Researcher: The target is bacterial flagellar FliJ protein: MADLDPLIRFRKHTVDEKQKILSQLYRDAENLERQRQAIIDKMEREKKLAEEMNAPEALTYLGRYLEGARKKVKIYDAAIKKIEIRIVAAQEDIREAFAEQKKVEITQANRKAEEKKARDHKDDQEMDDIALDGFRRKKDE
The starting nanobody, numbered sequentially along its chain, is: QVQLQESGGGLVQPGGSLRLSCAASGSTSSIITMGWYRQPPGKQREWVATIFSGGRKIYADSVKGRFAISRDNAKNTVYLQMNDLKPEDTAVYYCNAFVGSKLSWGQGTQVTVSS

Predicted complex (target, then binder):
Amino acid sequence: MADLDPLIRFRKHTVDEKQKILSQLYRDAENLERQRQAIIDKMEREKKLAEEMNAPEALTYLGRYLEGARKKVKIYDAAIKKIEIRIVAAQEDIREAFAEQKKVEITQANRKAEEKKARDHKDDQEMDDIALDGFRRKKDE
Amino acid sequence: QVQLQESGGGLVQPGGSLRLSCAASGSTSSIITMGWYRQPPGKQREWVATIFSGGRKIYADSVKGRFAISRDNAKNTVYLQMNDLKPEDTAVYYCNAFVGSKLSWGQGTQVTVSS
Repeated sequence: MADLDPLIRFRKHTVDEKQKILSQLYRDAENLERQRQAIIDKMEREKKLAEEMNAPEALTYLGRYLEGARKKVKIYDAAIKKIEIRIVAAQEDIREAFAEQKKVEITQANRKAEEKKARDHKDDQEMDDIALDGFRRKKDE
Repeated sequence: QVQLQESGGGLVQPGGSLRLSCAASGSTSSIITMGWYRQPPGKQREWVATIFSGGRKIYADSVKGRFAISRDNAKNTVYLQMNDLKPEDTAVYYCNAFVGSKLSWGQGTQVTVSS
């Protein structure tokens, strides 16, 4: 009967590799969000500076700056959304990989239980044969 | 290195609400994300929600609009507010955390939605 331990180790490694992928996706999303927030924070600083200067030149600069910054924020939002879609898919992938690991582990446990039953039955039969054989020899003598 | 402890599970009627908590202890500064999974009776464990360190949240489609994940950074505690509960939400709910590339799991808390 084939030993399933190598397959179980392979399935565990597959789950671990998929968890590494998910972890990297989480890090990528965190990094993009940090960069997005930095742009938002700078937009607020520029707004405050223009209000304090209260000059036509400052307001013109602010308008041009904000237009460009908003476009960058939209690019980050789109990139983060794409990563979130990949995260959802990776979560399903891990669920499937873990299910496959558990299926093999259950099969292995069942096989070991059946092997133990067979050994116990054989041991019982061997003891019965020894006792019967001893009875026969005593009788013949 | 990180220990997670769930609480807040129990029996609730359909349409009811429940709030789960997950307290993290140990080397919590290395946690990347925290989240919730659930395992319904006789089924495989499934993802529910994740919260990022910056506060962004993502949800499984089956719970969007009904569940809300949140975090108290001072307490290193993540919450799952579950509203409009349905019988199919019955499961053992597990908290998890990514520490580097490895997941740490809590022991689970039972949520039962039944009349």

Modeller: All structures and binding outcomes here are computed, with no experiment behind them.

Researcher: What happens with I32Y+R56L?

Modeller: Predicted affinity decreases sharply, and the model cannot place the nanobody reliably. In the starting design, I32 in CDR1 rests against the target's R27, while R56 in CDR2 forms salt bridges with the target's E33 and E84. Leucine cannot pair with those acids, and tyrosine needs more room than isoleucine, so either swap could be responsible.

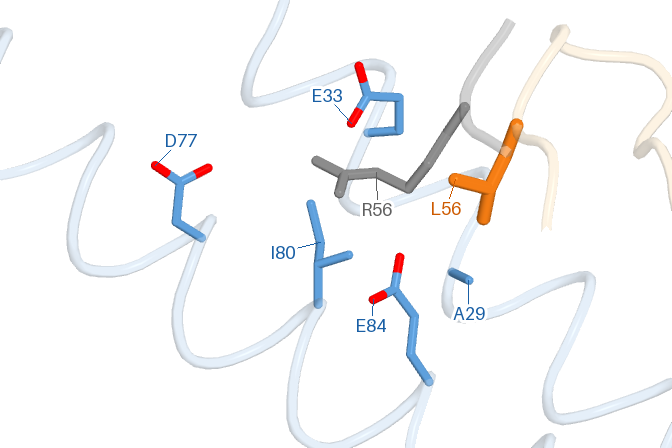
R56L near target residues A29, E33, D77, I80 and E84, with the old side chain gray, the new one orange and the target's residues blue. Dashes in these pictures mark polar contacts in a single prediction; the text counts only contacts that most of the models share.

Researcher: And I58F on the starting design?

Modeller: It is predicted to bind far worse, with no dependable pose. I58 in CDR2 lies against the target's E84 and I87. Phenylalanine is still hydrophobic, but its larger, rigid ring may not fit among the present neighbours.

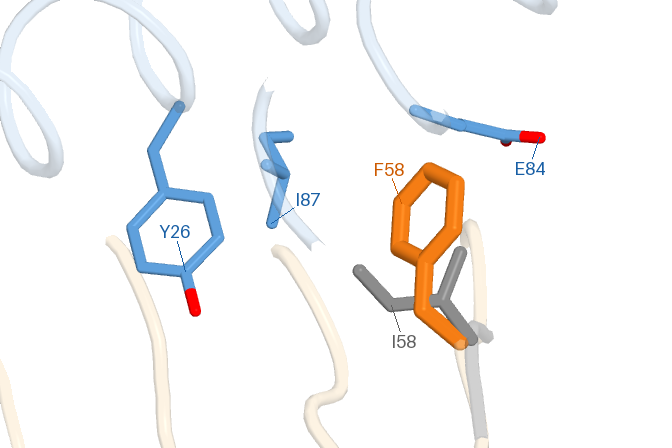
I58F laid onto the earlier pose, with target residues Y26, E84 and I87.

Researcher: How does R56M+F98R fare?

Modeller: It is far less likely to bind, by the model, and its placement is uncertain. Methionine keeps much of R56's length without its charge. F98 in CDR3 covers the target's Q19, L22, S23 and Y26, so arginine there would bring a charge to a partly hydrophobic patch. The two effects cannot be separated.

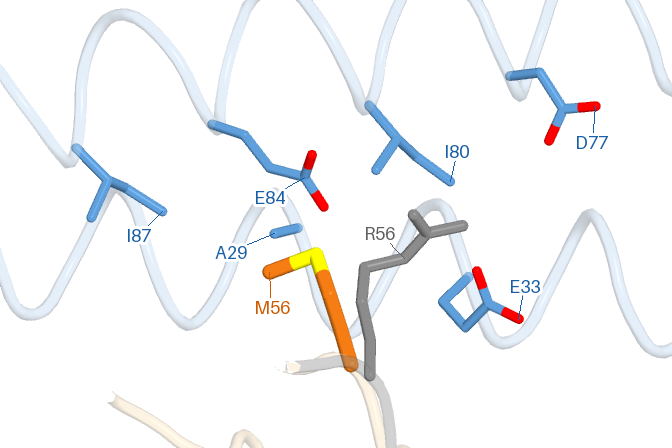
R56M laid onto the earlier pose, near target residues E33, D77, I80 and E84.

Researcher: What about F52S+S101I?

Modeller: This is expected to be a much weaker binder, and no convincing complex emerges. F52 in CDR2 sits against the target's Y26, A29, E30 and I87, a surface that small, polar serine would probably leave uncovered. The other swap puts a branched hydrophobic group in CDR3, where S101 touches the target's K20, and may also contribute.

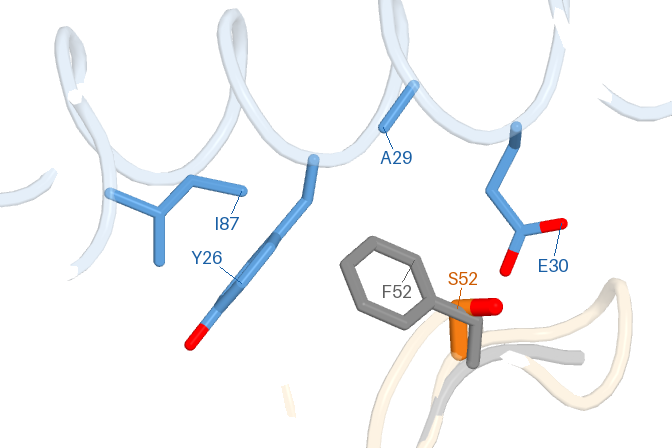
F52S laid onto the earlier pose, with target residues Y26, A29, E30 and I87.

Researcher: What does R56N+L103H do?

Modeller: The design is far inferior by the score, without a trustworthy pose. Asparagine is too short and neutral to reproduce R56's salt bridges. Histidine also replaces the CDR3 leucine that leans on the target's Q19 with a more polar ring.

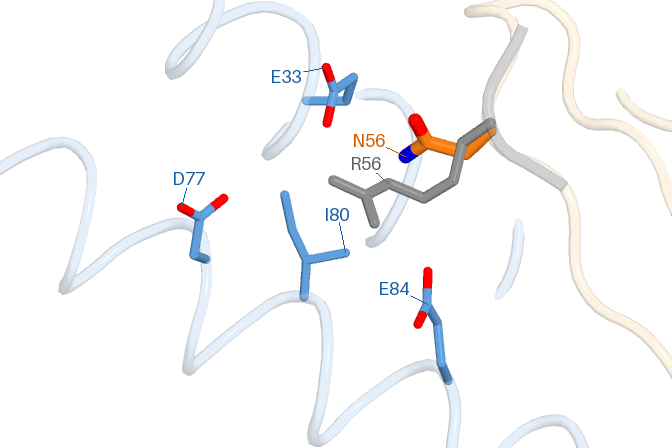
R56N laid onto the earlier pose, with target residues E33, D77, I80 and E84.

Researcher: And R56N+S101T?

Modeller: Predicted affinity again decreases steeply, and the pose is unresolved. Threonine adds only a methyl group beside the target's K20, which makes the lost arginine the likelier cause, though the pair cannot prove it.

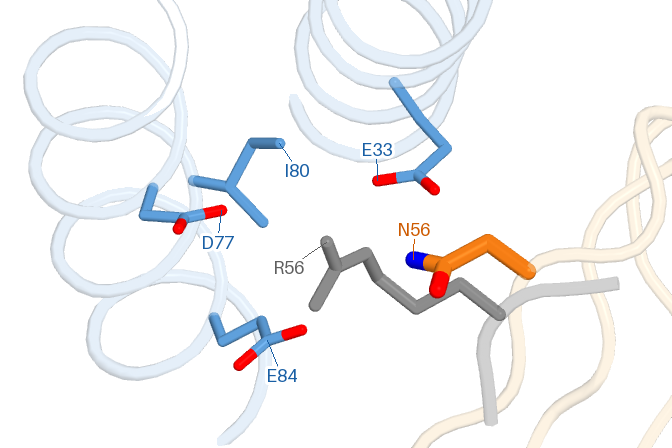
R56N with target residues E33, D77, I80 and E84.

Researcher: What about R56N alone?

Modeller: By itself it is predicted to bind far worse, and the model finds no reliable arrangement. This swap is therefore enough to undo the starting design. Although R56 lies near the target's like-charged R36, its reach to the acids and its contact with the target's I80 seem to outweigh any repulsion.

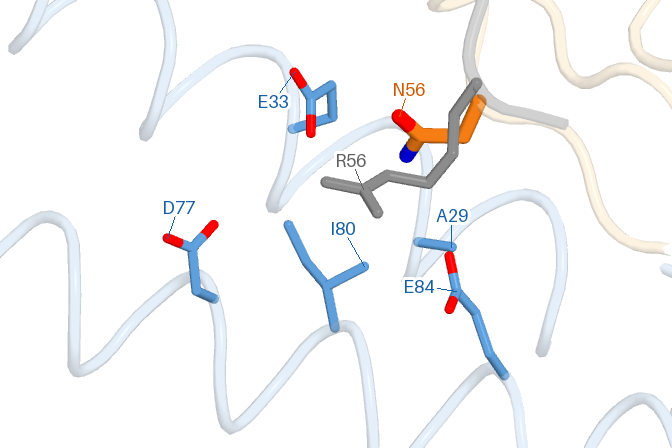
R56N laid onto the earlier pose, near target residues E33, D77, I80 and E84.

Researcher: How does T33A+G100N compare?

Modeller: By the model, it is much less likely to bind, with an uncertain pose. Alanine shortens T33, a CDR1 contact with the target's Y26. G100 in CDR3 hydrogen-bonds through its backbone to the target's S23, and adding an asparagine side chain might disturb that close approach. Either could matter.

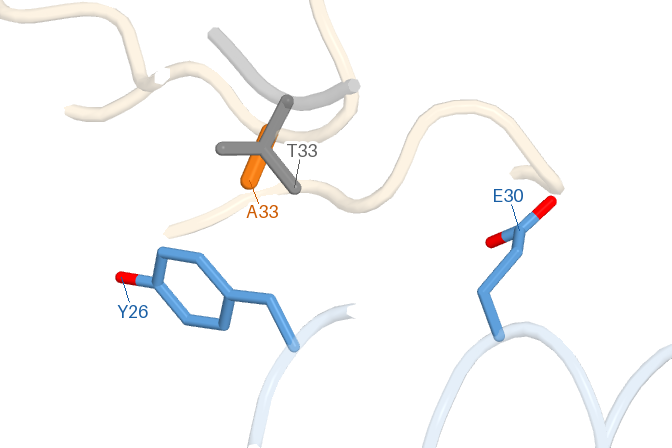
T33A with target residues Y26 and E30.

Researcher: And I58V+S101E?

Modeller: We expect a far weaker binder, and the complex cannot be modelled with confidence. Valine offers less surface to the target's E84 and I87. Glutamate could in principle pair with the target's K20, but nothing shows that it does. The starting nanobody remains the best design so far.

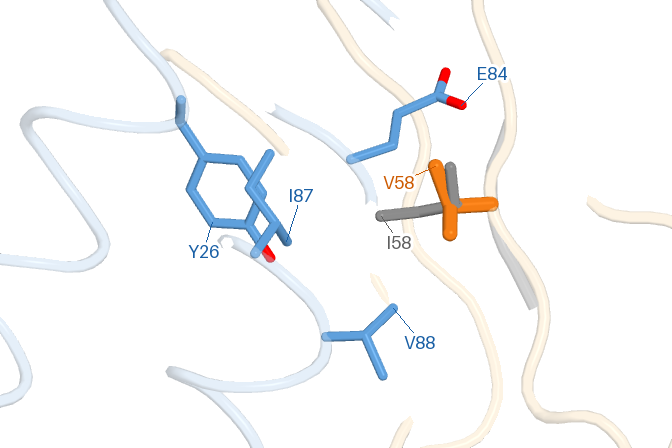
I58V with target residues Y26, E84, I87 and V88.

Researcher: What comes of F52L+L103I?

Modeller: Predicted affinity increases greatly, and both swaps are carried forward. L52 still meets the target's Y26 and E30 but gives up phenylalanine's contacts with A29 and I87. I103 touches the target's Q19 just as leucine did. A smaller hydrophobic group at 52 may let CDR2 settle better, but the contacts do not explain the gain, and neither swap can take sole credit.

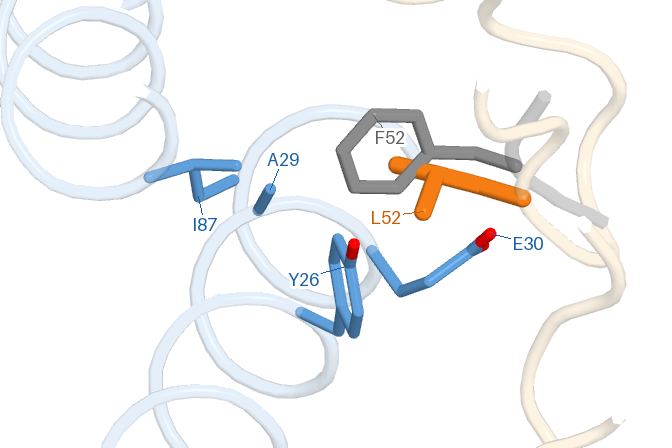
F52L with target residues Y26, A29, E30 and I87.

Researcher: What does I58F do on this background?

Modeller: Here it is predicted to bind better, and it joins the best design so far. F58 keeps the contacts with the target's E84 and I87 and extends to A29 and I80. The binder's L52 now reaches the target's A29 too, while R56 lies against E33 and loses its salt bridge to E84. The same swap was very costly alongside F52 and L103. Since positions 52 and 58 face overlapping parts of FliJ, leucine at 52 plausibly leaves room for the ring.

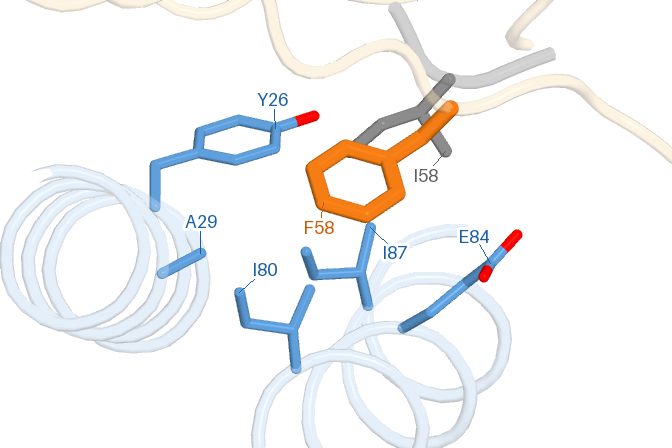
I58F with target residues Y26, A29, I80, E84 and I87.

Researcher: What about L52G+I103L?

Modeller: By the score it is far inferior to the best design so far, and no reliable pose remains. Glycine removes the side chain covering the target's Y26, A29 and E30, while position 103 returns to its original leucine. As with serine earlier, too little bulk at 52 is a plausible cause, though both designs carry a second swap.

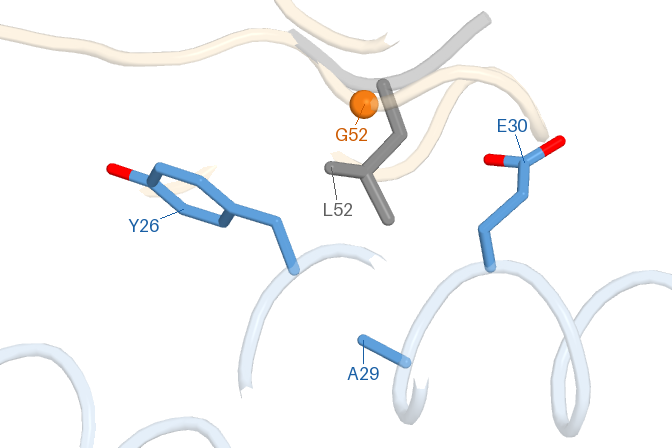
L52G laid onto the earlier pose, with target residues Y26, A29 and E30.

Researcher: And G54N+G100D?

Modeller: That pair is predicted to bind much worse, leaving the pose in doubt. Both glycines make backbone hydrogen bonds, G54 in CDR2 to the target's E30, and G100 to the target's S23 and R27. Aspartate might look suited to R27, but new side chains could crowd either close contact.

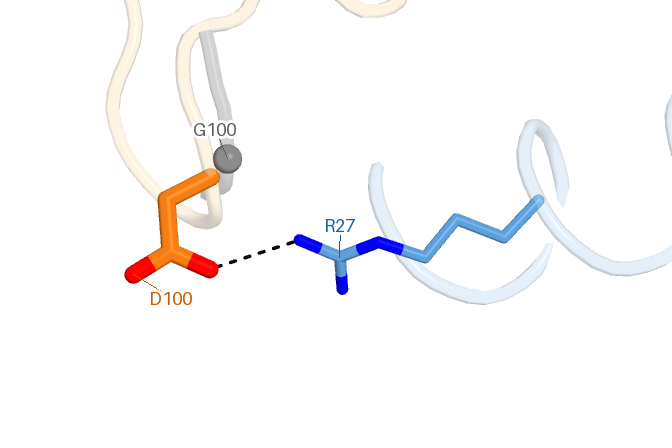
G100D with target residue R27.

Researcher: How does F98E turn out?

Modeller: Predicted affinity decreases drastically, and the nanobody moves to a different pose. F98 lay against the target's L22, S23 and Y26, whereas E98 forms a salt bridge with the target's R86. The original patch probably disfavors a buried charge, and the new ion pair does not make up for leaving it.

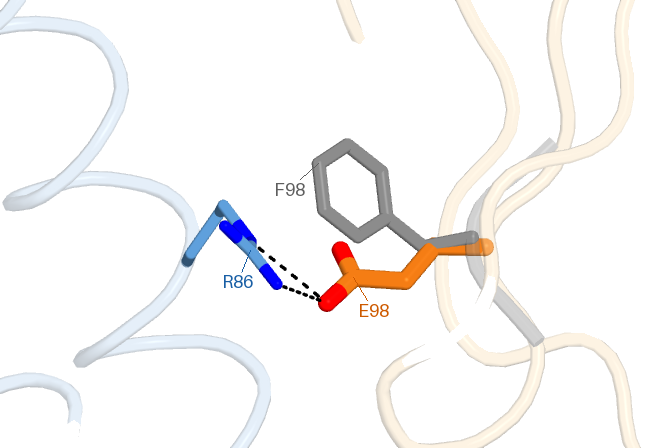
F98E with target residue R86, the old binder laid onto the new pose.

Researcher: What is the effect of S53Y?

Modeller: Predicted affinity is about unchanged, so the swap is not kept. S53 in CDR2 hydrogen-bonds to the target's E30 through its side chain, and Y53 does so through its backbone. The position seems to tolerate a ring without profiting from it.

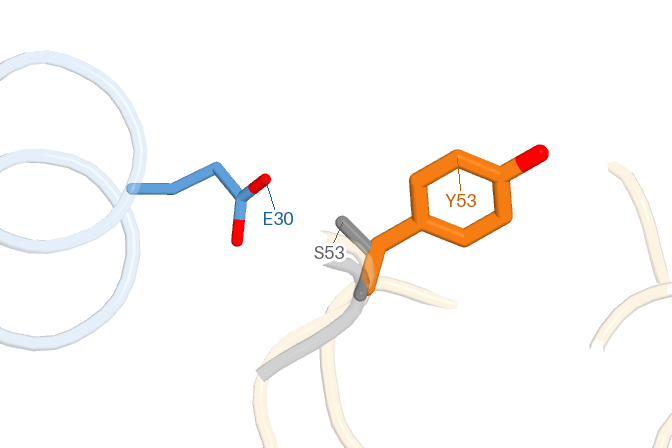
S53Y with target residue E30.

Researcher: And S53A+G100S?

Modeller: It is about as likely to bind, by the model, and the best design so far stands. A53 loses the hydrogen bond and only grazes the target's E30, while S100 preserves the backbone bonds to the target's S23 and R27. Unless the effects cancel, the hydroxyl at 53 is dispensable here and a small side chain fits at 100.

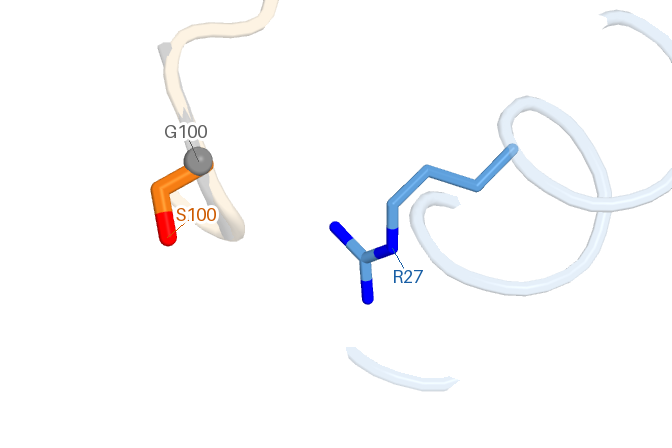
G100S with target residue R27.

Researcher: What does G54S+F98W give?

Modeller: It is expected to be a stronger binder, and both swaps are kept. S54 retains the backbone bond to the target's E30, adds a side-chain hydrogen bond to it and touches E33. W98 covers the target's L22, S23 and Y26 and also reaches Q19. Elsewhere, the binder's S53 gains a hydrogen bond to the target's R34, and framework Q44 gains one to the backbone of the target's R95. The binder's I32 and F58 lose touch with the target's R27 and I80, respectively. Both the hydroxyl and the broader ring could be helping.

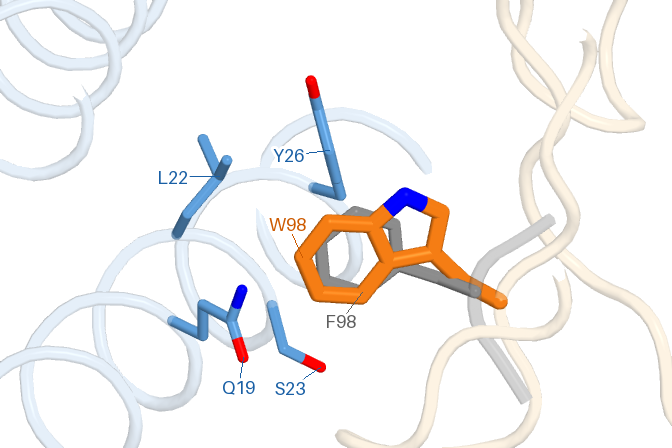
F98W with target residues Q19, L22, S23 and Y26.

Researcher: And S54N?

Modeller: It is predicted to bind worse, so serine stays. N54 touches the target's E30 and E33, but hydrogen-bonds to E30's backbone in place of serine's two bonds to that residue. The new bonds made by the binder's Q44 and S53 also disappear. The larger amide may shift the loop, whereas serine's short hydroxyl seems to fit.

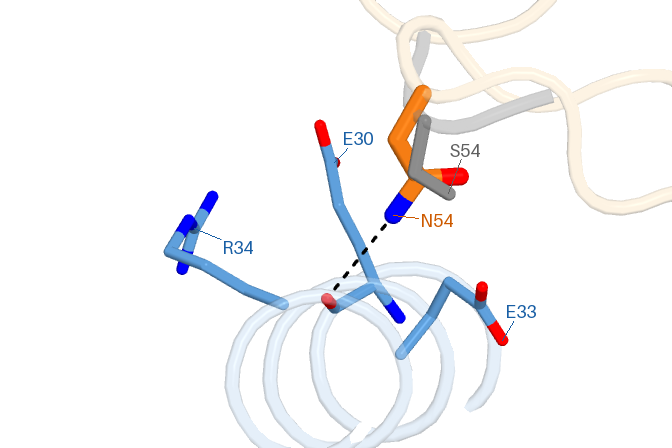
S54N with target residues E30, E33 and R34.

Researcher: Which design is best overall?

Modeller: The one carrying F52L+G54S+I58F+F98W+L103I, which has a confidently modelled interface and is predicted to bind far better than the start: QVQLQESGGGLVQPGGSLRLSCAASGSTSSIITMGWYRQPPGKQREWVATILSSGRKFYADSVKGRFAISRDNAKNTVYLQMNDLKPEDTAVYYCNAWVGSKISWGQGTQVTVSS

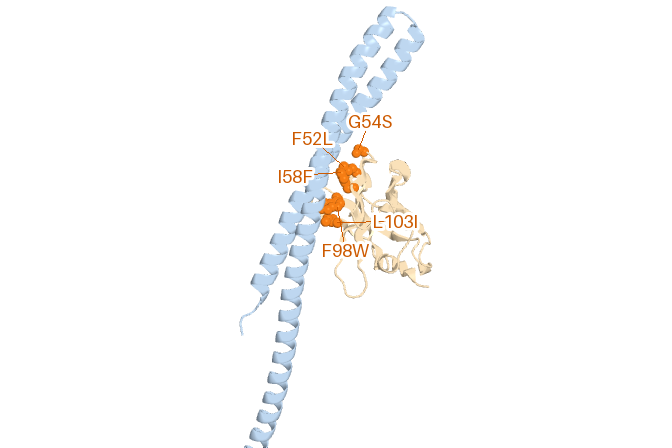
The whole final complex, with the target pale blue, the binder pale orange and side chains that differ from the start as orange spheres.

Researcher: What does FliJ want from a binder?

Modeller: The predictions favor hydrophobic cover around the target's Y26, A29 and I87: leucine at binder position 52, phenylalanine at 58 once there is room, and a large aromatic at 98 over the target's L22 and Y26. They favor serine at 54 for the target's E30, and arginine at 56, which finally pairs with the target's E33 and D77. Position 103 retains a branched hydrophobic group, 100 accepts glycine or serine, and 53 appears tolerant. The nanobody's framework supports these loops, with T50 bonding to the target's Y26, Y37 to Q91 and K64 to E84, and W47 resting on I87 and V88.

The predictions disfavor losing the arginine at 56, placing a charge at 98 or using asparagine at 54. With less certainty, since those swaps came in pairs, they also argue against very small residues at 52 and side chains larger than serine at 100.